# Mutating a minibinder against the Soj ATPase

The binder covered a largely helical patch of Soj, a chromosome-partitioning ATPase from Myxococcota, where a tryptophan and aliphatic side chains lay among acidic residues. A structure prediction model produced all the structures and binding outcomes below, and none was measured.

Target sequence: MLLALAGLKGGTGRTTLAVALAAEARARGRRTLLVDLDPRGDAHAWSLSANSQAPTTLRLPGASPGQAERIRGLAFGHDLTVIDTPSDPEVLAVVAEIAELTLVPCRPSPMDAWAAVDTVETCLRGRGALNFRMQVAVVPNAVELRSTIGAALPNDLRALGLPVLECAVARRVAHQEAMAHGSTASLDAPASAAARDINELLDAIEALQARYGDMRHLHH

Starting binder: MKLLERIIARRSPVMERLIRAADRASRAGDRDALREVREQVRSDSELSDEQREVALTFIDMFFRRLS

Co-folded model of the target and the binder:
């Protein structure tokens, strides 16, 4: 499966979720590839710190011609490829040609929601005729469980016409603390609430992957 | 293409101006300014009914940020 984390606004949690999902999939015994397309290379830097706990990680910044086919070729032989993207419409267009599922993290902020509308539109426009079956879903991220705006976020996003996952990732210090020392919340504390959020998200991704396969067999 | 039709295009300068004005009002804690933007959204003749509905959804989110 080719999975992308996308967003046209910085700080929405793409790299944190990409790393957490790739690490958890590897811990489940999946052949996992992490592709870092961001010029800053934060996911790749994390992999160097995580060492033996990291999935195979490649740094491939930019949107050069042939990049989509290059990524597709590198993904061959992996059960999951997770692509971390920068806030760059040209890179997002490359990823939209090949991703099977694109996730758009959205924090409980109106300007994150505004950017999510723009991101989803860009993904759907970029997939074209060759990848028209690509699914896009918004992930409520860094949700504060006790805030009014956090509690309303999934319904507000749906009212905007966005496809929203039924699960969310709560705002937890554990995600950033783990990233800072080359780990993930799931690797550090598998029984924690932070680990449960990532496991539920990965389960939802796998469920969407199964439906993607079924949709490819429905012709007429 | 129902999903795409429900999504505000980036090329709507009126929408972008109204949303950014609402963001500024909300960040400043200025509830009166945010009400003024809401009235501008309600009365704007360039917005379609769909654009107005979406803009009002964003205005509601900005009001929640003031809470």
């Amino acid at each position: 499966m080719l999975l992308a984390l996308a967003g046209l606004k910085g700080g929405t949690g793409r790299t944190t979720l990409a790393v957490a999902l790739a690490a958890e999939a590897r811990a489940r015994g999946r052949r996992t590839l992490l592709v870092d397309l961001d010029p800053r290379g934060d996911a790749h830097a994390w992999s160097l710190s995580a060492n033996s706990q990291a999935p195979t990680t490649l740094r491939l910044p930019g949107a050069s011609p042939g990049q989509a086919e290059r990524i597709r070729g590198l993904a061959f032989g992996h059960d999951l490829t997770v692509i971390d993207t920068p806030s760059d419409p040209e890179v997002l267009a490359v990823v939209a040609e090949i991703a099977e599922l694109t996730l758009v993290p959205c924090r409980p902020s109106p300007m994150d929601a505004w950017a999510a509308v723009d991101t989803v539109e860009t993904c759907l426009r970029g997939r074209g005729a060759l990848n028209f079956r690509m699914q896009v879903a918004v992930v409520p991220n860094a949700v504060e469980l006790r805030s009014t705006i956090g509690a309303a976020l999934p319904n507000d996003l749906r009212a905007l016409g966005l496809p929203v996952l039924e699960c969310a990732v709560a705002r937890r210090v554990a995600h950033q603390e783990a990233m800072a020392h080359g780990s993930t919340a799931s690797l550090d504390a598998p029984a924690s609430a932070a680990a449960r959020d990532i496991n539920e998200l990965l389960d939802a991704i796998e469920a969407l992957q199964a439906r993607y396969g079924d949709m490819r067999h429905l012709h007429h | 293409m129902k999903l795409l039709e429900r999504i505000i295009a980036r090329r709507s300068p009126v929408m972008e101006r109204l949303i950014r004005a609402a963001d500024r009002a909300s960040r400043a804690g200025d509830r009166d300014a945010l009400r003024e933007v809401r009235e501008q959204v309600r009365s704007d003749s360039e917005l379609s009914d769909e654009q107005r509905e979406v803009a009002l959804t964003f205005i509601d989110m900005f009001f929640r940020r003031l809470s």

Residues numbered above 100 belong to the target, and the rest to the 67-residue binder. Each mutant was built on and compared with the reference, the best design up to then.

## 1. Leu4Glu + Ile7Leu + Asp60Lys

In the binder's N-terminal loop, Leu4 grazed Glu121, while Ile7 lay against Val117 and Glu121. Asp60, in helix 3, had no steady partner. Predicted binding improved, making this mutant the reference.

Leu7 kept Glu121, Glu4 and Lys60 made no lasting contact, and Arg6 gained a hydrogen bond to the Leu160 backbone. These contacts did not single out a cause.

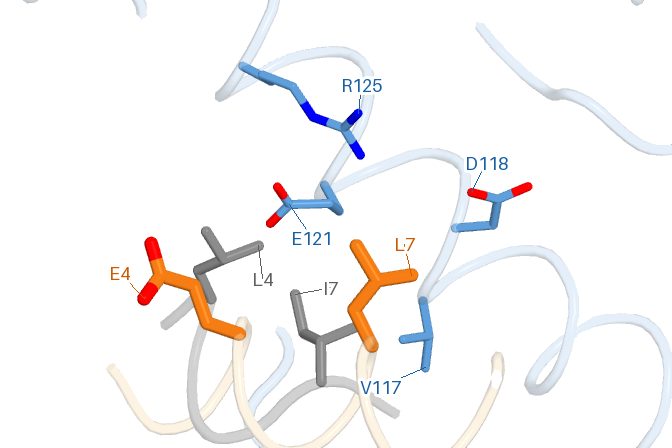
Ile7Leu and Leu4Glu near Val117, Asp118, Glu121 and Arg125, with old side chains gray (overlaid on the new pose), new ones orange and target residues blue. Each close-up shows one of several predicted models, with close polar atoms joined by dashes; the description keeps to bonds found in a majority of the models.

## 2. Leu7Glu + Arg64Lys

Leu7 touched Glu121, and Arg64, in helix 3, met Ala152 and formed a salt bridge with Asp156. Predicted binding was essentially unchanged, so the reference stayed.

The pose shifted and Glu7 lost contact. Lys64 preserved both interactions and added Thr148, plausibly because lysine is also long and positive.

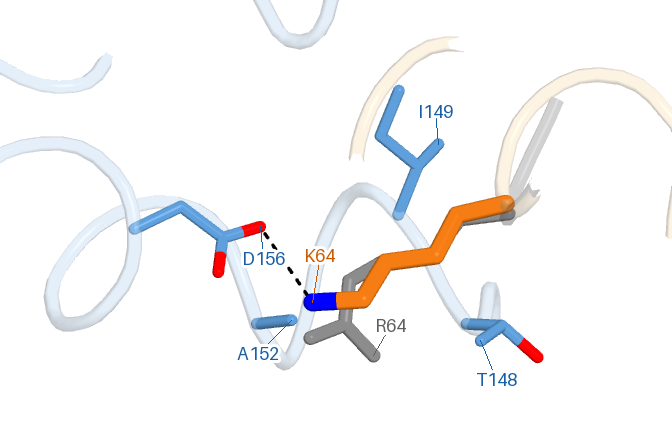
Arg64Lys beside Thr148, Ile149, Ala152 and Asp156.

## 3. Arg11Thr + Met61Asn + Arg64His

Loop residue Arg11 sat near the like-charged Arg125. Met61, in helix 3, contacted Pro110, Ala113 and Asp156, and Arg64 paired with Asp156. By the model, this mutant was far less likely to bind, and it was dropped.

No reliable pose emerged. Putting polar asparagine against a partly nonpolar surface may have been costly, but the other mutations could share the blame.

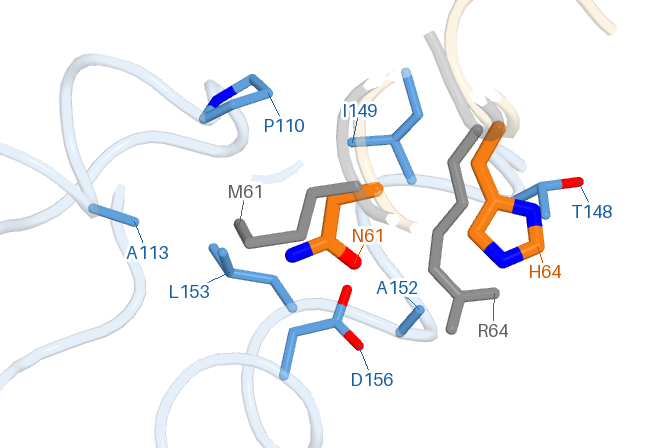
Met61Asn and Arg64His, overlaid on the earlier pose, near Pro110, Ala113, Ala152 and Asp156.

## 4. Arg6Gln + Arg10Ser

Both loop arginines were well connected. Arg6 hydrogen-bonded to the Ala159 and Leu160 backbone, and Arg10 to that of Trp114, while also forming a salt bridge with Asp118. The pair was expected neither to help nor to hurt, and was not kept.

Gln6 disengaged and Ser10 only brushed Trp114 and Val117. Arg11 took over the Asp118 salt bridge, which probably compensated.

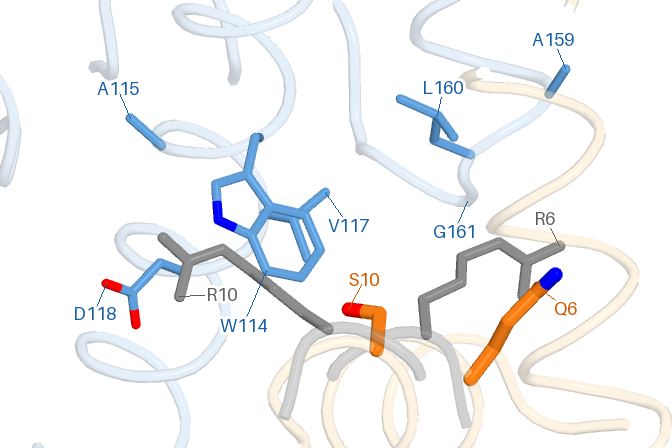
Arg10Ser and Arg6Gln near Trp114, Asp118, Ala159 and Leu160.

## 5. Arg6Trp + Arg10Asp + Asp23Ser

The same arginines were replaced, along with Asp23, which rested on Met111 from helix 1. Predicted binding was reduced, and the reference stood.

Trp6 reached Val117 and Gly161 and bonded to the Leu160 backbone, and Ser23 retained Met111. Asp10 had no steady partner, perhaps because Asp118 repelled it.

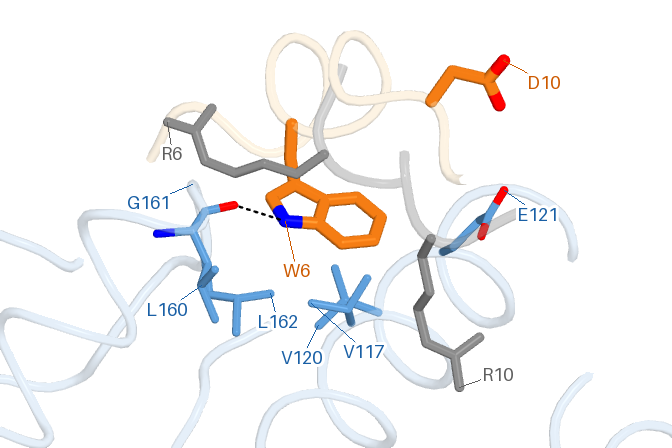
Arg6Trp and Arg10Asp near Val117, Glu121, Leu160 and Gly161, with the old binder overlaid on the new pose.

## 6. Arg6Gln + Glu16Leu

Arg6 held the backbone around Leu160, while Glu16, in helix 1, skimmed Trp114. These mutations were expected to hurt and were discarded.

Gln6 again disengaged, and Leu16 settled against Trp114. Since Arg6Gln had been tolerated in mutant 4, Leu16 was the likelier cause, although its contacts did not show why.

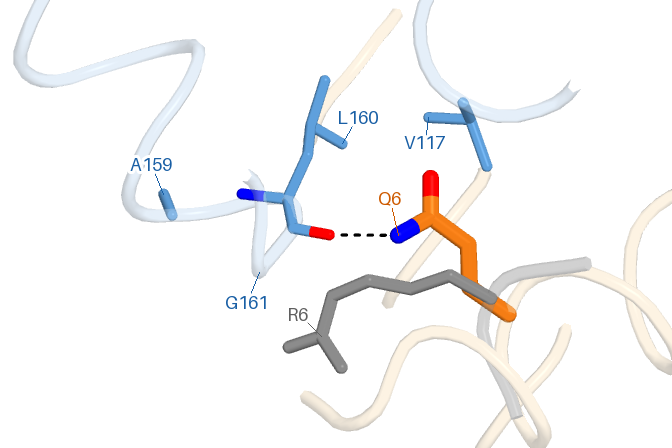
Arg6Gln beside Val117, Ala159, Leu160 and Gly161.

## 7. Leu7Gln + Arg65Glu

Leu7 leaned on Glu121, and Arg65, late in helix 3, lightly touched Pro110 and Ile149. The model found this mutant more likely to bind, and it became the reference.

Gln7 left the interface, while Glu65 sat against Pro110. The pose shifted: Met1 made a backbone hydrogen bond with Arg211, Leu3 reached Ala137 and Leu208, and Arg6 lost its bond to Leu160. Either the closer fit at Pro110 or the rearranged loop could have contributed.

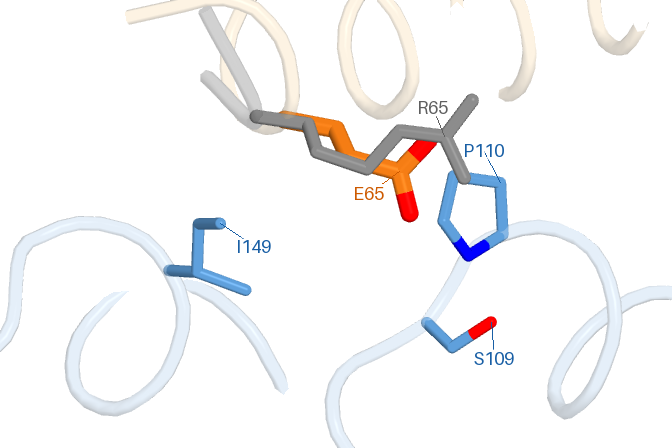
Arg65Glu beside Ser109, Pro110 and Ile149.

## 8. Glu16Asp + Thr57Ser + Glu65Gly

Glu16 now lay against Trp114, Thr57 (helix 3) against Leu160, and Glu65 against Pro110. Shortening all three reduced predicted binding, so none was kept.

Asp16 hydrogen-bonded to Trp114, but Ser57 only grazed Ala159 and Leu160, and Gly65 left Pro110. Phe62 also lost Met111. Thinner packing and glycine's poor helix propensity were plausible causes.

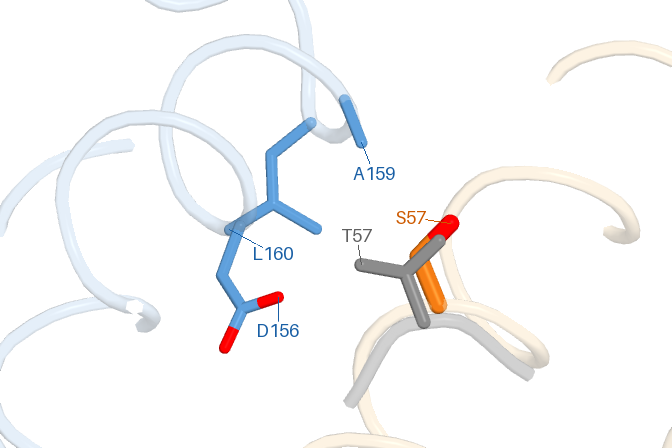
Thr57Ser beside Asp156, Ala159 and Leu160.

## 9. Ile8Lys + Phe58Leu + Arg64Ala

Loop residue Ile8 touched Val120 and Glu121. Phe58, in helix 3, nestled among Pro110, Ala113, Trp114 and Leu160, and Arg64 paired with Asp156. Predicted binding stayed about level, and the reference was retained.

In a shifted pose, Lys8 brushed Glu121 and Ala64 met Ile149. Leu58 kept phenylalanine's partners, suggesting that an aliphatic side chain could serve there. The salt bridge from position 64 appeared dispensable.

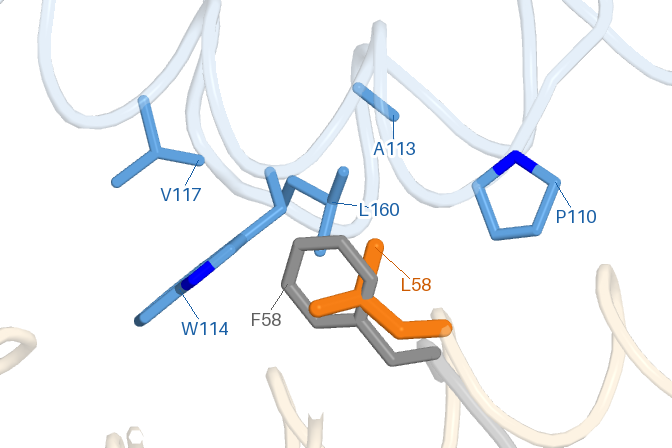
Phe58Leu among Pro110, Ala113, Trp114, Val117 and Leu160.

## 10. Phe62His + Arg64His

Phe62, in helix 3, covered Pro110 and Met111, while Arg64 met Ala152 and Asp156. Predicted binding fell sharply, and the mutant was set aside.

His62 kept Pro110 but lost Met111, and His64 touched only Ile149. Because alanine had been tolerated at 64, the smaller, more polar ring at 62 was the stronger suspect. However, His64 had also appeared in mutant 3 and could not be cleared.

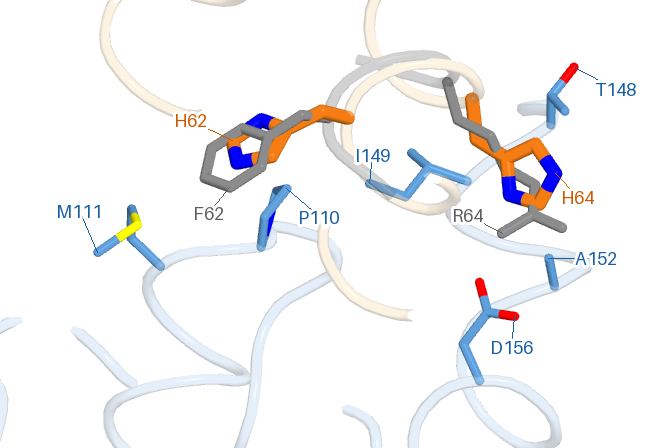
Phe62His and Arg64His near Pro110, Met111, Ile149 and Asp156.

## 11. Leu3Phe + Glu5Gln

Near the N-terminus, Leu3 contacted Ala137 and Leu208, while Glu5 touched Leu124 and formed a salt bridge with Arg127. The model rated this mutant about as likely to bind as the reference, which stayed.

Phe3 moved to Pro163, and Gln5 kept only a faint touch on Leu124. These peripheral contacts apparently mattered little.

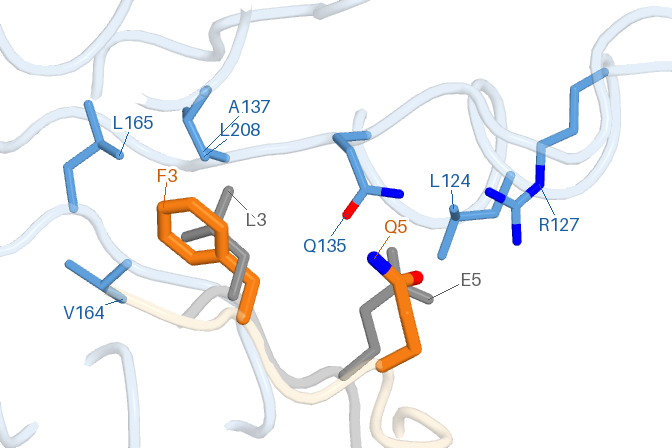
Leu3Phe and Glu5Gln near Leu124, Arg127, Ala137 and Leu208.

## 12. Arg6Leu + Asp23Asn + Phe58Ala

Arg6 now only skimmed Arg158, Ala159 and Gly161. Asp23 met Met111, and Phe58 spanned Pro110, Ala113, Trp114 and Leu160. The combination was expected to hurt and was not carried forward.

Leu6 found Leu124 and Pro163, and Asn23 kept Met111. Ala58 retained only Trp114, so it was probably too small for a space that leucine could fill.

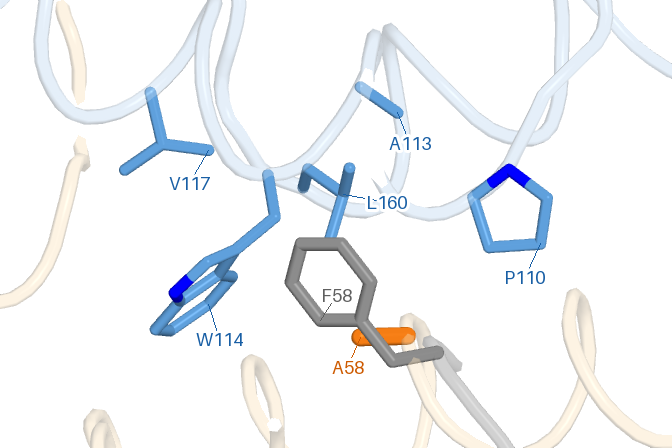
Phe58Ala among Pro110, Ala113, Trp114, Val117 and Leu160.

## 13. Ile8Leu + Phe62Leu

Ile8 rested on Val120 and Glu121, and Phe62 on Pro110 and Met111. This mutant was much less likely to bind, by the model, and was rejected.

Leu8 just brushed Glu121. Leu62, like His62, lost Met111, and Phe58 came away from Ala113 and Leu160. Position 8 had tolerated lysine, so the missing phenyl ring at 62 seemed the main cause.

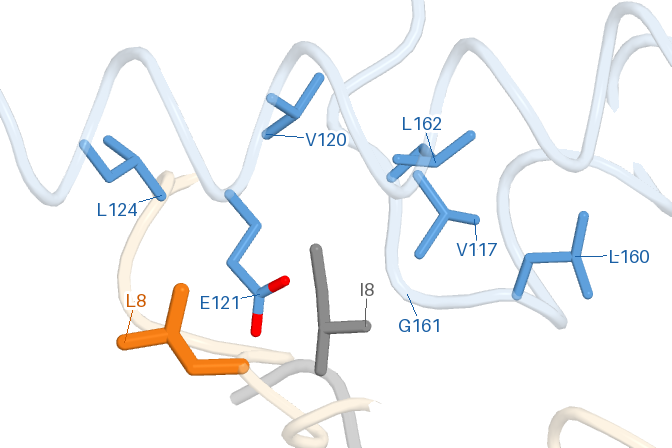
Ile8Leu near Val117, Val120, Glu121 and Leu162.

## 14. Leu3Lys + Arg64Glu

Leu3 lay against Ala137 and Leu208, and Arg64 touched Ala152 and paired with Asp156. Predicted binding was improved, and this mutant took over as the reference.

Lys3 had no steady partner, and Met1 and Glu5 lost their contacts. Glu64 lay along Thr148 and Ile149 despite the like charge of nearby Asp156, which formed a salt bridge with Lys60. Ile8 gained Leu162, and Met61 gained Ile149. Closer packing may have outweighed the repulsion, though neither mutation was tested alone.

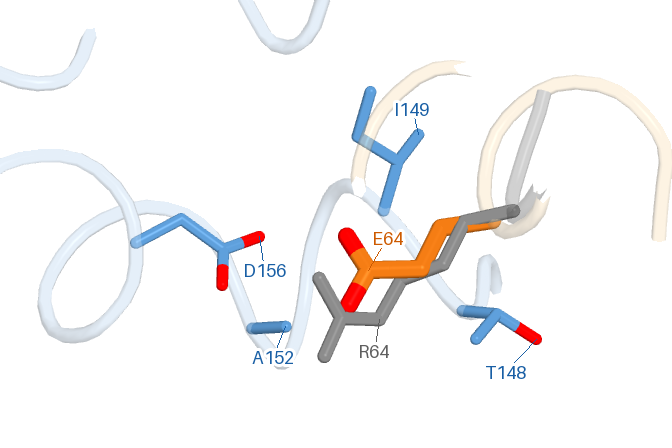
Arg64Glu beside Thr148, Ile149, Ala152 and Asp156.

## 15. Gln7Leu + Phe58Leu

Gln7 had no lasting contact, while Phe58 touched Ala113, Trp114 and Leu160. Predicted binding was practically unchanged, leaving the reference in place.

The pose shifted and Leu7 remained free. Leu58 kept those partners and added Pro110, again suggesting that nonpolar bulk was sufficient there.

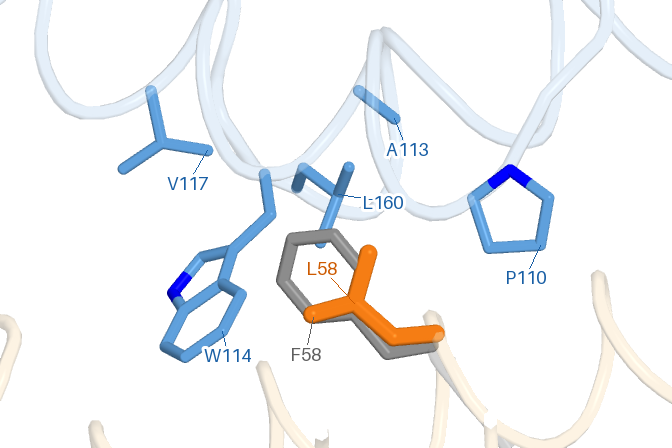
Phe58Leu among Pro110, Ala113, Trp114, Val117 and Leu160.

## What this target wants from a binder

Mutant 14 was the best overall, with a confidently modelled interface and far better predicted binding than the start. It carried Leu3Lys + Leu4Glu + Ile7Gln + Asp60Lys + Arg64Glu + Arg65Glu.

Final binder: MKKEERQIARRSPVMERLIRAADRASRAGDRDALREVREQVRSDSELSDEQREVALTFIKMFFEELS

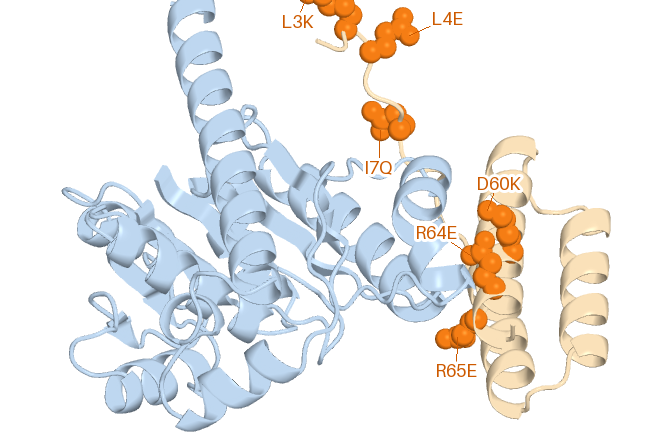
The final complex, with the target pale blue, the binder pale orange and side chains that differ from the start as orange spheres.

The predictions favored a nonpolar face on helix 3. That meant phenylalanine at 62 over Pro110 and Met111, and phenylalanine or leucine at 58 against Ala113, Trp114 and Leu160. Met61 and Thr57 also looked worth keeping, on weaker evidence.

Around this core, the best design placed Met15, Glu16 and Ile19 against Trp114, and Asp23 against Met111. Arg11 paired with Asp118 and Lys60 with Asp156, while Glu64 and Glu65 covered Thr148, Ile149 and Pro110. Positions 3 and 7 needed no steady contact, and position 64 needed no positive charge.

The predictions argued most strongly against histidine or leucine at 62, and against the mutant with Asn61 and Thr11. Ala58, His64, Asp10, Gly65 and replacements at 16 or 23 also appeared only in mutants predicted to bind less well. Every mutation came with others, so these individual preferences remained inferences.